Successive mutations in a nanobody against pyridoxine 5'-phosphate synthase

The target is pyridoxine 5'-phosphate synthase from Bacteria, and the binder is a nanobody, numbered sequentially along its chain. Structures and binding outcomes alike are computed, each outcome being a prediction that rests on a modelled interface and not on a measurement.

Target sequence: MASRRDRVAEAVARLRDAGIRVATFLDPEASEIDASVAIGVDAVELHTGRFAEAPEGRDRDRELEALRSASARIVSAGIGLHAGHGLNYRNVREVAAIPEMAELNIGHAIVCRAVFVGLEQAVREMRGRIEAAF

Starting binder sequence: QVQLQESGGGLVQAGGSLRLSCAVSGSTEGIVITGWYRQAPGKQREFVASINRGGNTNYRDSVKGRFTISRDNAKNTVYLQMNSLKPEDTAVYYCNAVSLTVGLGYRREDYWGQGTQVTVSS

Predicted complex (target, then binder):
């Protein structure tokens, strides 16, 4: 009898055979990443909520290191590296600086800023913050 | 699309100098950093130098003081001036550019040239 993981892996394979890219959205933990590697996804999006909500100091540093460690594991597996959830103008730079970060998903902060400055300016400001990571 | 074309490689005696050029063309508005990497036979590609949009530079420790990266924005060209060359600098040198697309998200793309051979003889 096929396990739940086997059934998910079969579904992922069928989607990919149809030309659909598949990504998982996971906490930055080794067991979660290993499960995604085993089912054969194209990319992993690391959930950045714990980092985004962590108080300044030791707790925030710990969450950032968890993101860095998880990112290295994903890249070593040859899988696309994405991140999102809770990213904003104050915290995006450190996540954008993670080696091989290919995509960031940022919505809420940009829309909220756009209420005050318009969407074009809000995007320009976010671009500036991300550029600072380089 | 961004295209990178390296030039300036060659054979030089130890202690000599070379200047590498990387001509950058195409959709260059998104480029945030340009740099040089090198790869010797049987070894992994390694970082050499970079210059960001603001003009800030970074160097591999083993080349600091000997190599200088610079940019001519009018020509869309990045240079690597290599002085006091040593046999261990022998490698294929690759130009790299990182481009960003930002909207309600962010996407990074890396572009690479085909490489130029630098050979330093003793």
């Amino acid at each position: 009898m096929a396990s739940r993981r086997d059934r998910v892996a079969e579904a992922v394979a069928r989607l990919r055979d149809a030309g659909i890219r598949v990504a998982t959205f996971l906490d930055p933990e080794a067991s979660e990443i290993d499960a995604s590697v085993a089912i054969g996804v194209d990319a992993v999006e690391l959930h950045t909520g714990r980092f985004a909500e962590a108080p300044e100091g030791r707790d925030r540093d710990r969450e950032l290191e968890a993101l860095r460690s998880a990112s290295a594991r994903i890249v070593s597996a040859g899988i696309g590296l994405h991140a999102g959830h809770g990213l904003n103008y104050r915290n995006v730079r450190e996540v954008a600086a993670i080696p091989e970060m290919a995509e960031l998903n940022i919505g809420h902060a940009i829309v909220c800023r756009a209420v005050f400055v318009g969407l074009e300016q809000a995007v320009r400001e976010m671009r500036g913050r991300i550029e600072a990571a380089f | 699309q961004v295209q990178l074309q390296e030039s300036g490689g060659g054979l030089v005696q130890a202690g000599g100098s070379l200047r590498l050029s990387c001509a950058v063309s195409g959709s260059t508005e998104g480029i945030v950093i340009t740099g040089w990497y090198r790869q010797a036979p049987g070894k992994q590609r390694e970082f050499v130098a970079s210059i960001n949009r603001g003009g800030n530079t970074n160097y591999r420790d083993s080349v600091k003081g000997r190599f200088t990266i610079s940019r001519d924005n009018a020509k869309n060209t990045v240079y690597l001036q290599m002085n006091s060359l040593k046999p261990e600098d022998t490698a294929v040198y690759y130009c790299n550019a990182v481009s960003l697309t930002v909207g309600l998200g962010y996407r990074r793309e890396d572009y690479w040239g085909q490489g130029t051979q630098v050979t330093v003889s003793s």

1. Mutant 1 carries L104I/Y106M, both in CDR3. In the starting design, binder L104 packs against target I110. Binder Y106 packs against target A102, E103, L104 and I130, hydrogen-bonds through its side chain to the backbone of M101, and pairs backbone to backbone with target L104. With L104I/Y106M, this binder is predicted to grip the target better, and both mutations are carried forward. I104 still packs against I110. M106 keeps the backbone pairing and its packing on target L104 and I130, while neighbouring G105 gains a backbone hydrogen bond with target I106. Flexible, nonpolar methionine probably suits this greasy patch, though the two mutations are not separated.

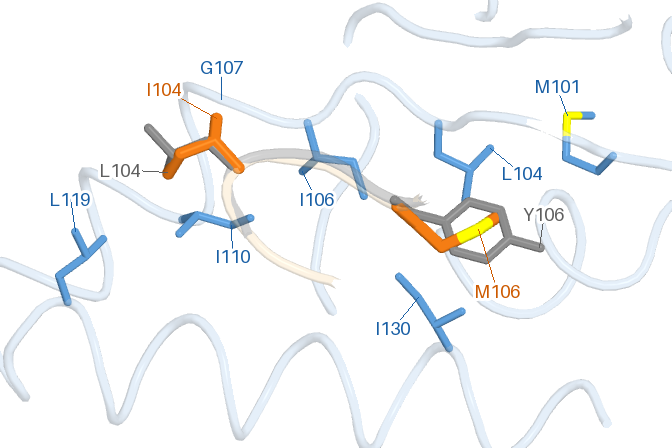
Close-up of Y106M and L104I, with the old side chains in gray, the new ones in orange and target residues including L104, I106, I110 and I130 in blue. Each close-up shows one of several predicted models, with close polar atoms joined by dashes; a bond that most other predictions lack is treated as absent in the text.

2. Mutant 2 carries V32M/V98L. Binder V32, in CDR1, packs against target E131 and F134; V98, in CDR3, only grazes F134. Predicted binding verdict, V32M/V98L in the binder: worsened, so the running best stands. M32 keeps E131 but loses F134, whereas L98 now packs against F134. One contact with the phenylalanine is thus exchanged for another, and the exchange may not pay; the pair does not show which mutation is at fault.

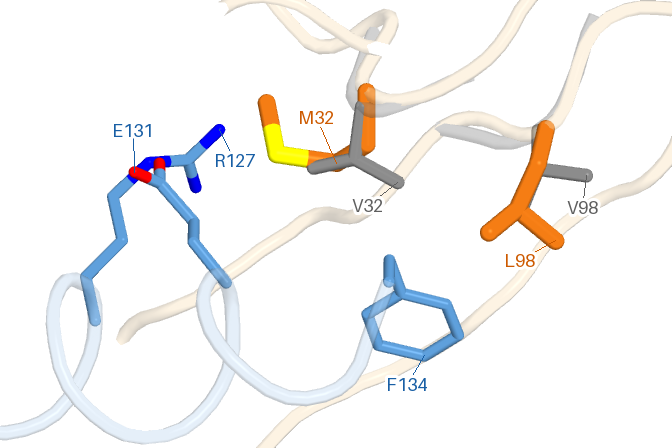
Close-up of V32M and V98L with target residues R127, E131 and F134.

3. Mutant 3 carries G30F/G105D. Binder G30, in CDR1, lies at the edge of contact with target R127, and G105, in CDR3, shares a backbone hydrogen bond with target I106. On this prediction, G30F/G105D would make binding weaker, and neither mutation is kept. F30 makes no more of R127 than glycine does. D105 loses the bond to I106 and sits near target E103, although I104 gains a backbone bond with G107. Repulsion between two acids is a plausible cause, with the share of G30F unknown.

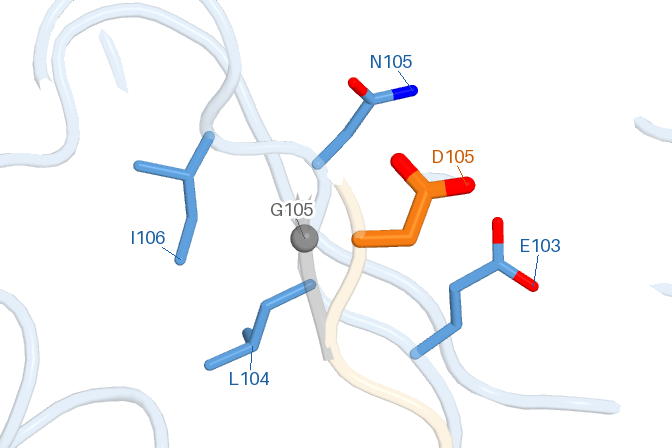
Close-up of G105D with target residues E103, L104, N105 and I106.

4. Mutant 4 carries R53N/R108N. Binder R53, in CDR2, forms a salt bridge with target E131 while lying close to the like-charged R127. Binder R108, in CDR3, packs against target M101 and A102 and pairs with A102 through the backbone. The predicted binding call for R53N/R108N is strongly weakened relative to the running best, which is retained. The model places neither asparagine reliably, so new contacts cannot be read. Both mutations remove a positive charge and a long side chain, which may matter here, but the loss cannot be assigned to one position.

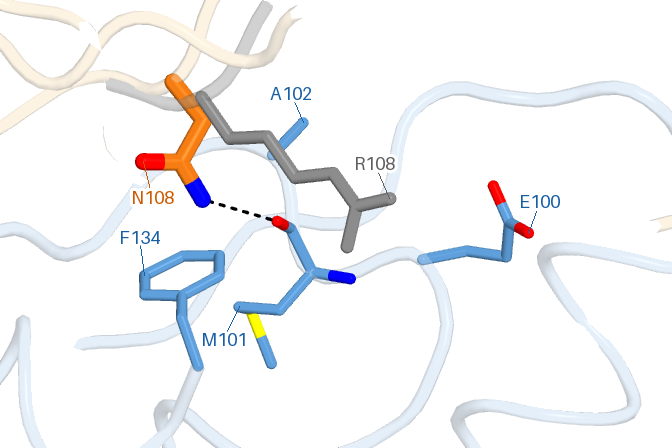
Close-up of R108N with target residues E100, M101, A102 and F134.

5. Mutant 5 carries V32I/G105R. Binder V32 packs against target E131 and F134, and G105 holds its backbone bond with I106. Following V32I/G105R, this binder is predicted to bind the target less tightly, and the running best is unchanged. I32 touches the same two residues as valine. R105 gives up the bond to I106 but forms a salt bridge with E103, and L100, R107 and R108 pick up packing on I130, E103 and F134 respectively. These contacts do not explain the decline.

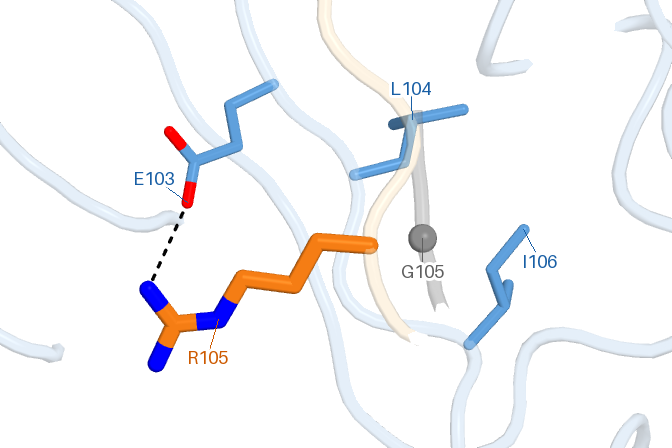
Close-up of G105R with target residues E103, L104 and I106.

6. Mutant 6 carries V32P/R53T. Binder V32 again covers target E131 and F134, and R53 bridges to E131 near R127. With V32P/R53T, this binder is predicted to grip the target worse, so both mutations are dropped. Neither new residue is positioned with enough certainty to list its contacts. Threonine cannot replace the arginine's charge, but proline changes at the same time, and the cause remains open.

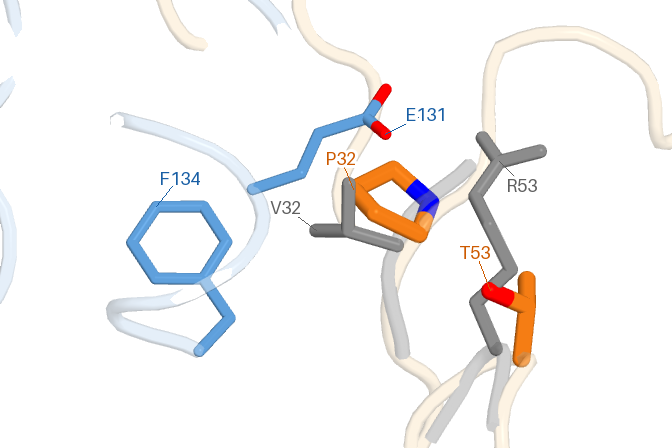
Close-up of V32P and R53T with target residues E131 and F134.

7. Mutant 7 carries L100I/G105R, both in CDR3. Binder L100 packs against target F134 and hydrogen-bonds to R127 through its backbone; G105 pairs with I106. Predicted binding verdict, L100I/G105R in the binder: improved, and both mutations join the running best. I100 keeps its earlier contacts and adds I130. R105 forms a salt bridge with E103 and also packs against and hydrogen-bonds to N105, while I104 now pairs with the backbones of I106 and G107, and N52 packs on F134. An arginine facing an acid is a likely benefit, though L100I may contribute as much.

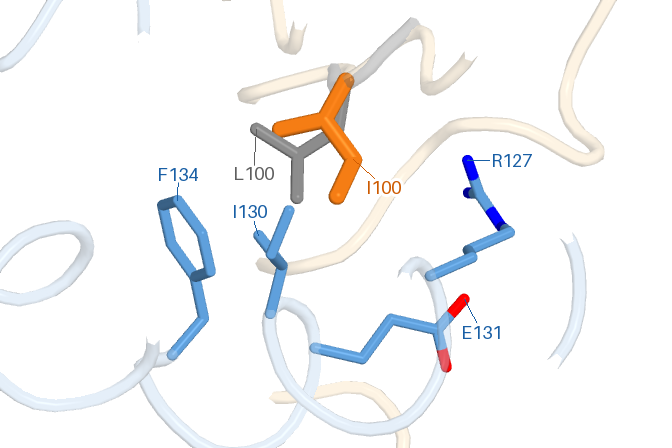
Close-up of L100I with target residues R127, I130, E131 and F134.

8. Mutant 8 carries I100V/G103R. Binder I100 packs against target I130 and F134 and holds its backbone bond to R127; G103, in the same loop, barely reaches I110 and V123. On this prediction, I100V/G103R would make binding much weaker, and the running best stands. The model gives no dependable placement for either new residue. Valine fills less space than isoleucine, and arginine brings bulk and charge towards two nonpolar residues; either could be responsible.

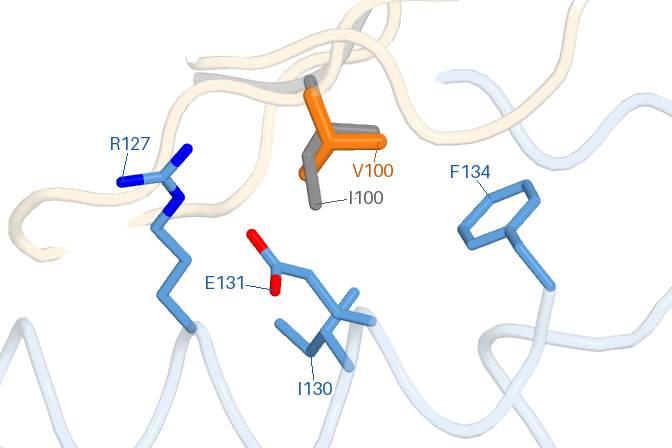
Close-up of I100V with target residues R127, I130, E131 and F134.

9. Mutant 9 carries G30N/I104L. Binder G30 hydrogen-bonds to target R127 through its backbone, and I104 packs against G107 while pairing with the backbones of I106 and G107. The predicted binding call for G30N/I104L is improved relative to the running best, and both mutations are carried forward, returning position 104 to leucine. N30 and L104 repeat the contacts of the residues they replace. R105 gains a salt bridge with E45 but loses its hydrogen bond to N105, and I100 and V102 lose packing on I130. The added salt bridge may help, but the contacts do not settle the matter.

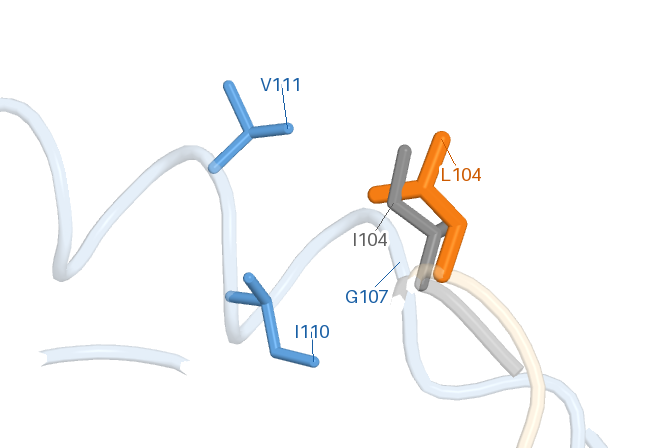
Close-up of I104L with target residues G107, I110 and V111.

10. Mutant 10 carries N56R/V98I. Binder N56, in CDR2, has no steady contact with the target, and V98 only brushes F134. Following N56R/V98I, this binder is predicted to bind the target about as tightly as the running best, which is kept. R56 hydrogen-bonds through its side chain to the backbone of F134, and I98 packs against the same residue. Contacts added around F134 therefore bring no clear predicted gain, perhaps because that residue is already well covered.

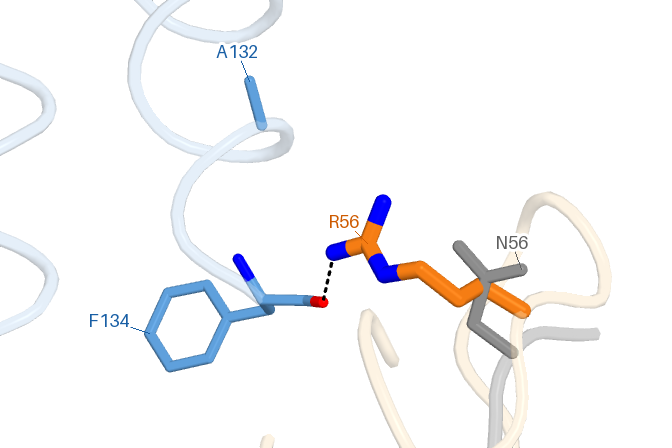
Close-up of N56R with target residues A132 and F134.

11. Mutant 11 carries R105Q/R108G. Binder R105 bridges to target E45 and E103 and packs against N105; R108 packs against A102 and pairs with its backbone. With R105Q/R108G, this binder is predicted to grip the target far worse, and neither mutation is kept. Q105 retains only packing on E103, and G108 only the backbone pairing. The backbone bonds from N30 to R127 and from L104 to I106 also disappear. Uncharged glutamine cannot form the salt bridges, and glycine has no side chain to pack, so both changes are suspect.

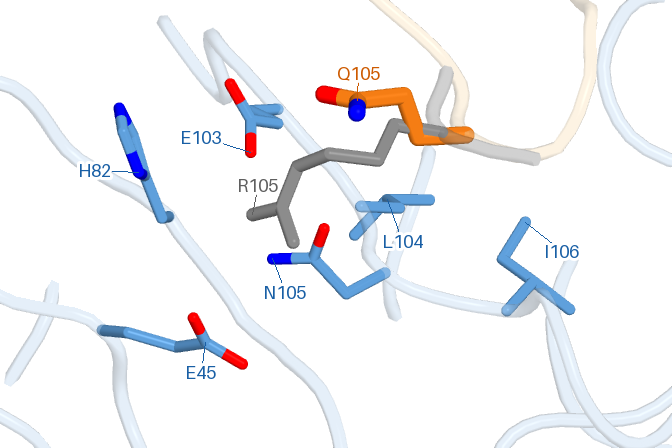
Close-up of R105Q with target residues including E45, E103, N105 and I106.

12. Mutant 12 carries V32T/I100V. Binder V32 packs against target E131 and F134, and I100 packs against F134 while its backbone bonds to R127. Predicted binding verdict, V32T/I100V in the binder: much worsened, so the running best stays. Both new residues keep all of these contacts, and the only listed loss is packing of V102 on V123. Threonine is more polar than valine, and valine smaller than isoleucine, which may weaken a greasy patch, but the contacts alone do not account for so large a drop.

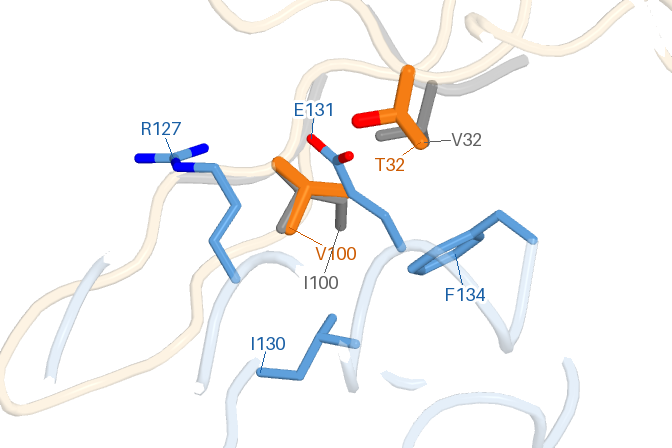
Close-up of I100V and V32T with target residues R127, I130, E131 and F134.

13. Mutant 13 carries R105Y/R107N. Binder R105 holds its salt bridges with target E45 and E103 and its packing on N105, and R107 packs against E103. On this prediction, R105Y/R107N would make binding no different, to within a small margin, and the running best is retained. Y105 packs against E103 and N105, and N107 hydrogen-bonds to E103. The broad aromatic side chain possibly compensates for the lost charge.

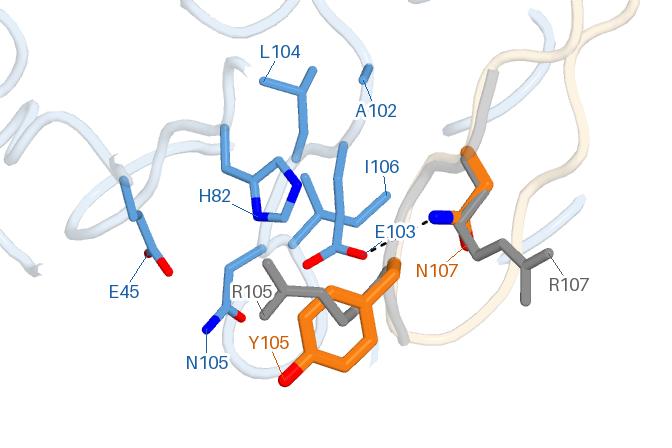
Close-up of R105Y and R107N with target residues including E45, E103, L104 and N105.

14. Mutant 14 carries N52G/M106L. Binder N52, in CDR2, packs against target F134 and hydrogen-bonds through its side chain to that residue's backbone. M106 packs against E103, L104 and I130 and pairs with the backbone of L104. The predicted binding call for N52G/M106L is strongly weakened relative to the running best, which stands. G52 has no steady contact, and L106 loses only E103. New contacts from N30 to R127, I100 to I130 and R108 to the backbone of A96 do not rescue the design, and L104 loses its bond with I106. Glycine's missing side chain is a likely factor, though M106L is not cleared.

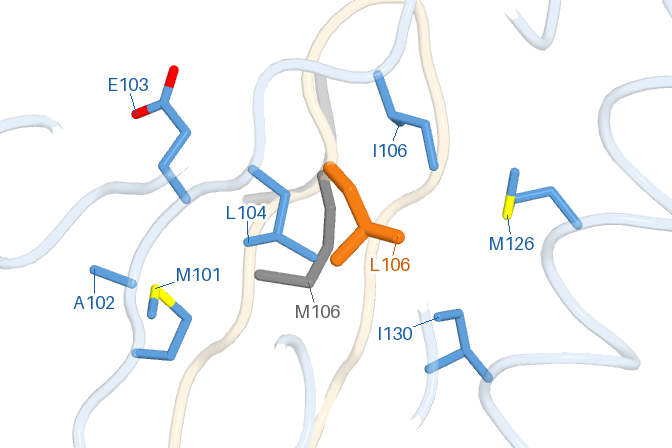
Close-up of M106L with target residues including E103, L104, M126 and I130.

15. Mutant 15 carries R105N/M106W. Binder R105 bridges to target E45 and E103 and packs against N105, beside M106 on E103, L104 and I130. Following R105N/M106W, this binder is predicted to bind the target far less tightly, and both mutations are dropped. N105 keeps one hydrogen bond, to E103. W106 retains the backbone pairing and spreads over M101, A102, E103, L104, I130 and F134, while binder L104 loses G107. More packing does not bring better predicted binding; short, neutral asparagine may be part of the reason, having neither arginine's charge nor tyrosine's ring.

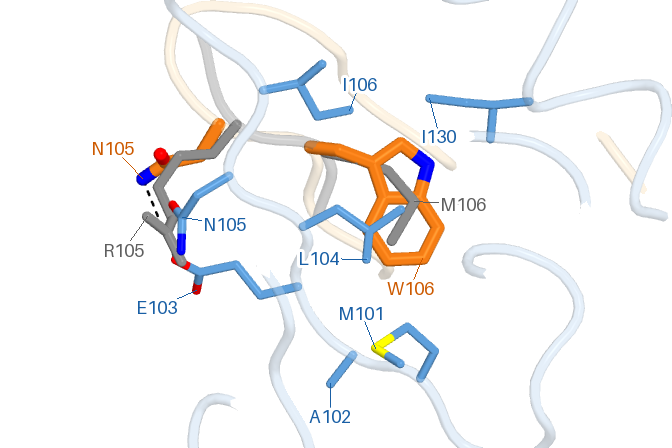
Close-up of M106W and R105N with target residues including M101, E103, L104 and I130.

16. Mutant 16 carries T28V/R53S. Binder T28, in CDR1, has no steady contact with the target, and R53 forms its salt bridge with E131 close to R127. With T28V/R53S, this binder is predicted to grip the target about the same, and the running best is kept. V28 still makes no steady contact, and S53 scarcely meets E131. The salt bridge may add little overall because the arginine also lies near a like charge.

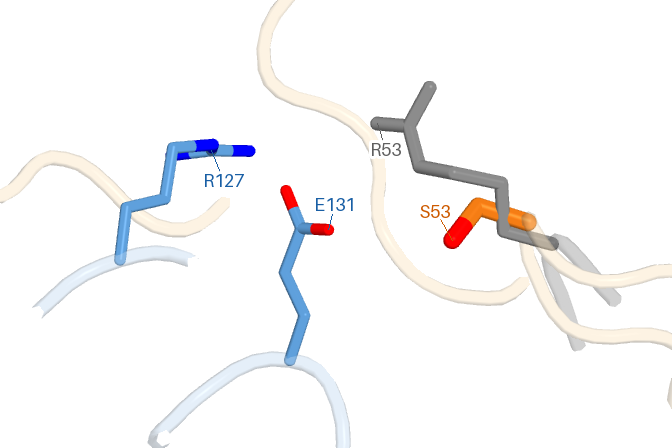
Close-up of R53S with target residues R127 and E131.

The overall best is mutant 9, predicted to bind far better than the starting design. It differs from the start by G30N, L100I, G105R and Y106M.

Final binder sequence: QVQLQESGGGLVQAGGSLRLSCAVSGSTENIVITGWYRQAPGKQREFVASINRGGNTNYRDSVKGRFTISRDNAKNTVYLQMNSLKPEDTAVYYCNAVSITVGLRMRREDYWGQGTQVTVSS

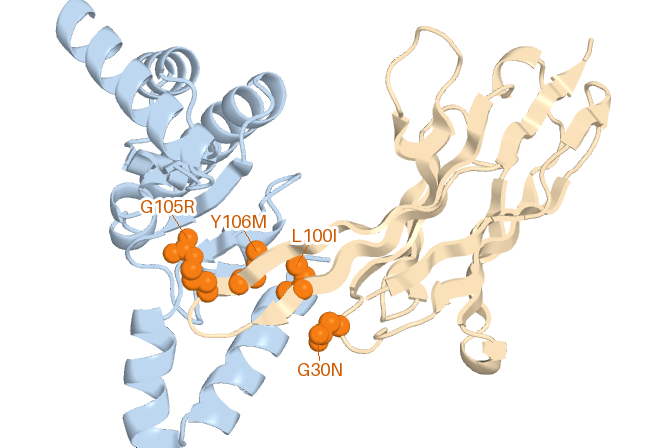
The whole final complex, with the target in pale blue, the binder in pale orange and the side chains that differ from the start as orange spheres.

The predictions favor a binder that covers a nonpolar patch around target F134, I130 and L104 and also answers the acids beside it. At position 32, valine is the safest choice: methionine, isoleucine, proline and threonine all accompany losses, though always with a second mutation. At position 100, isoleucine is favored, since both pairs containing valine fall far behind. Position 106 does well with methionine; leucine and tryptophan appear only in much weaker pairs, so neither is judged alone. Position 104 accepts leucine or isoleucine.

Near target E45 and E103, position 105 favors arginine, with tyrosine a possible substitute. Aspartate, glutamine and asparagine are better avoided there, although none is tested alone. Arginine at 108 and asparagine at 52 are worth keeping, because the pairs that replace them lose heavily. Arginine at 53 seems less critical, as serine is tolerated. Asparagine at 30 belongs to the best design, but its own effect is not isolated. Extra contacts are not a goal in themselves: those added by R56 and W106 bring no predicted gain.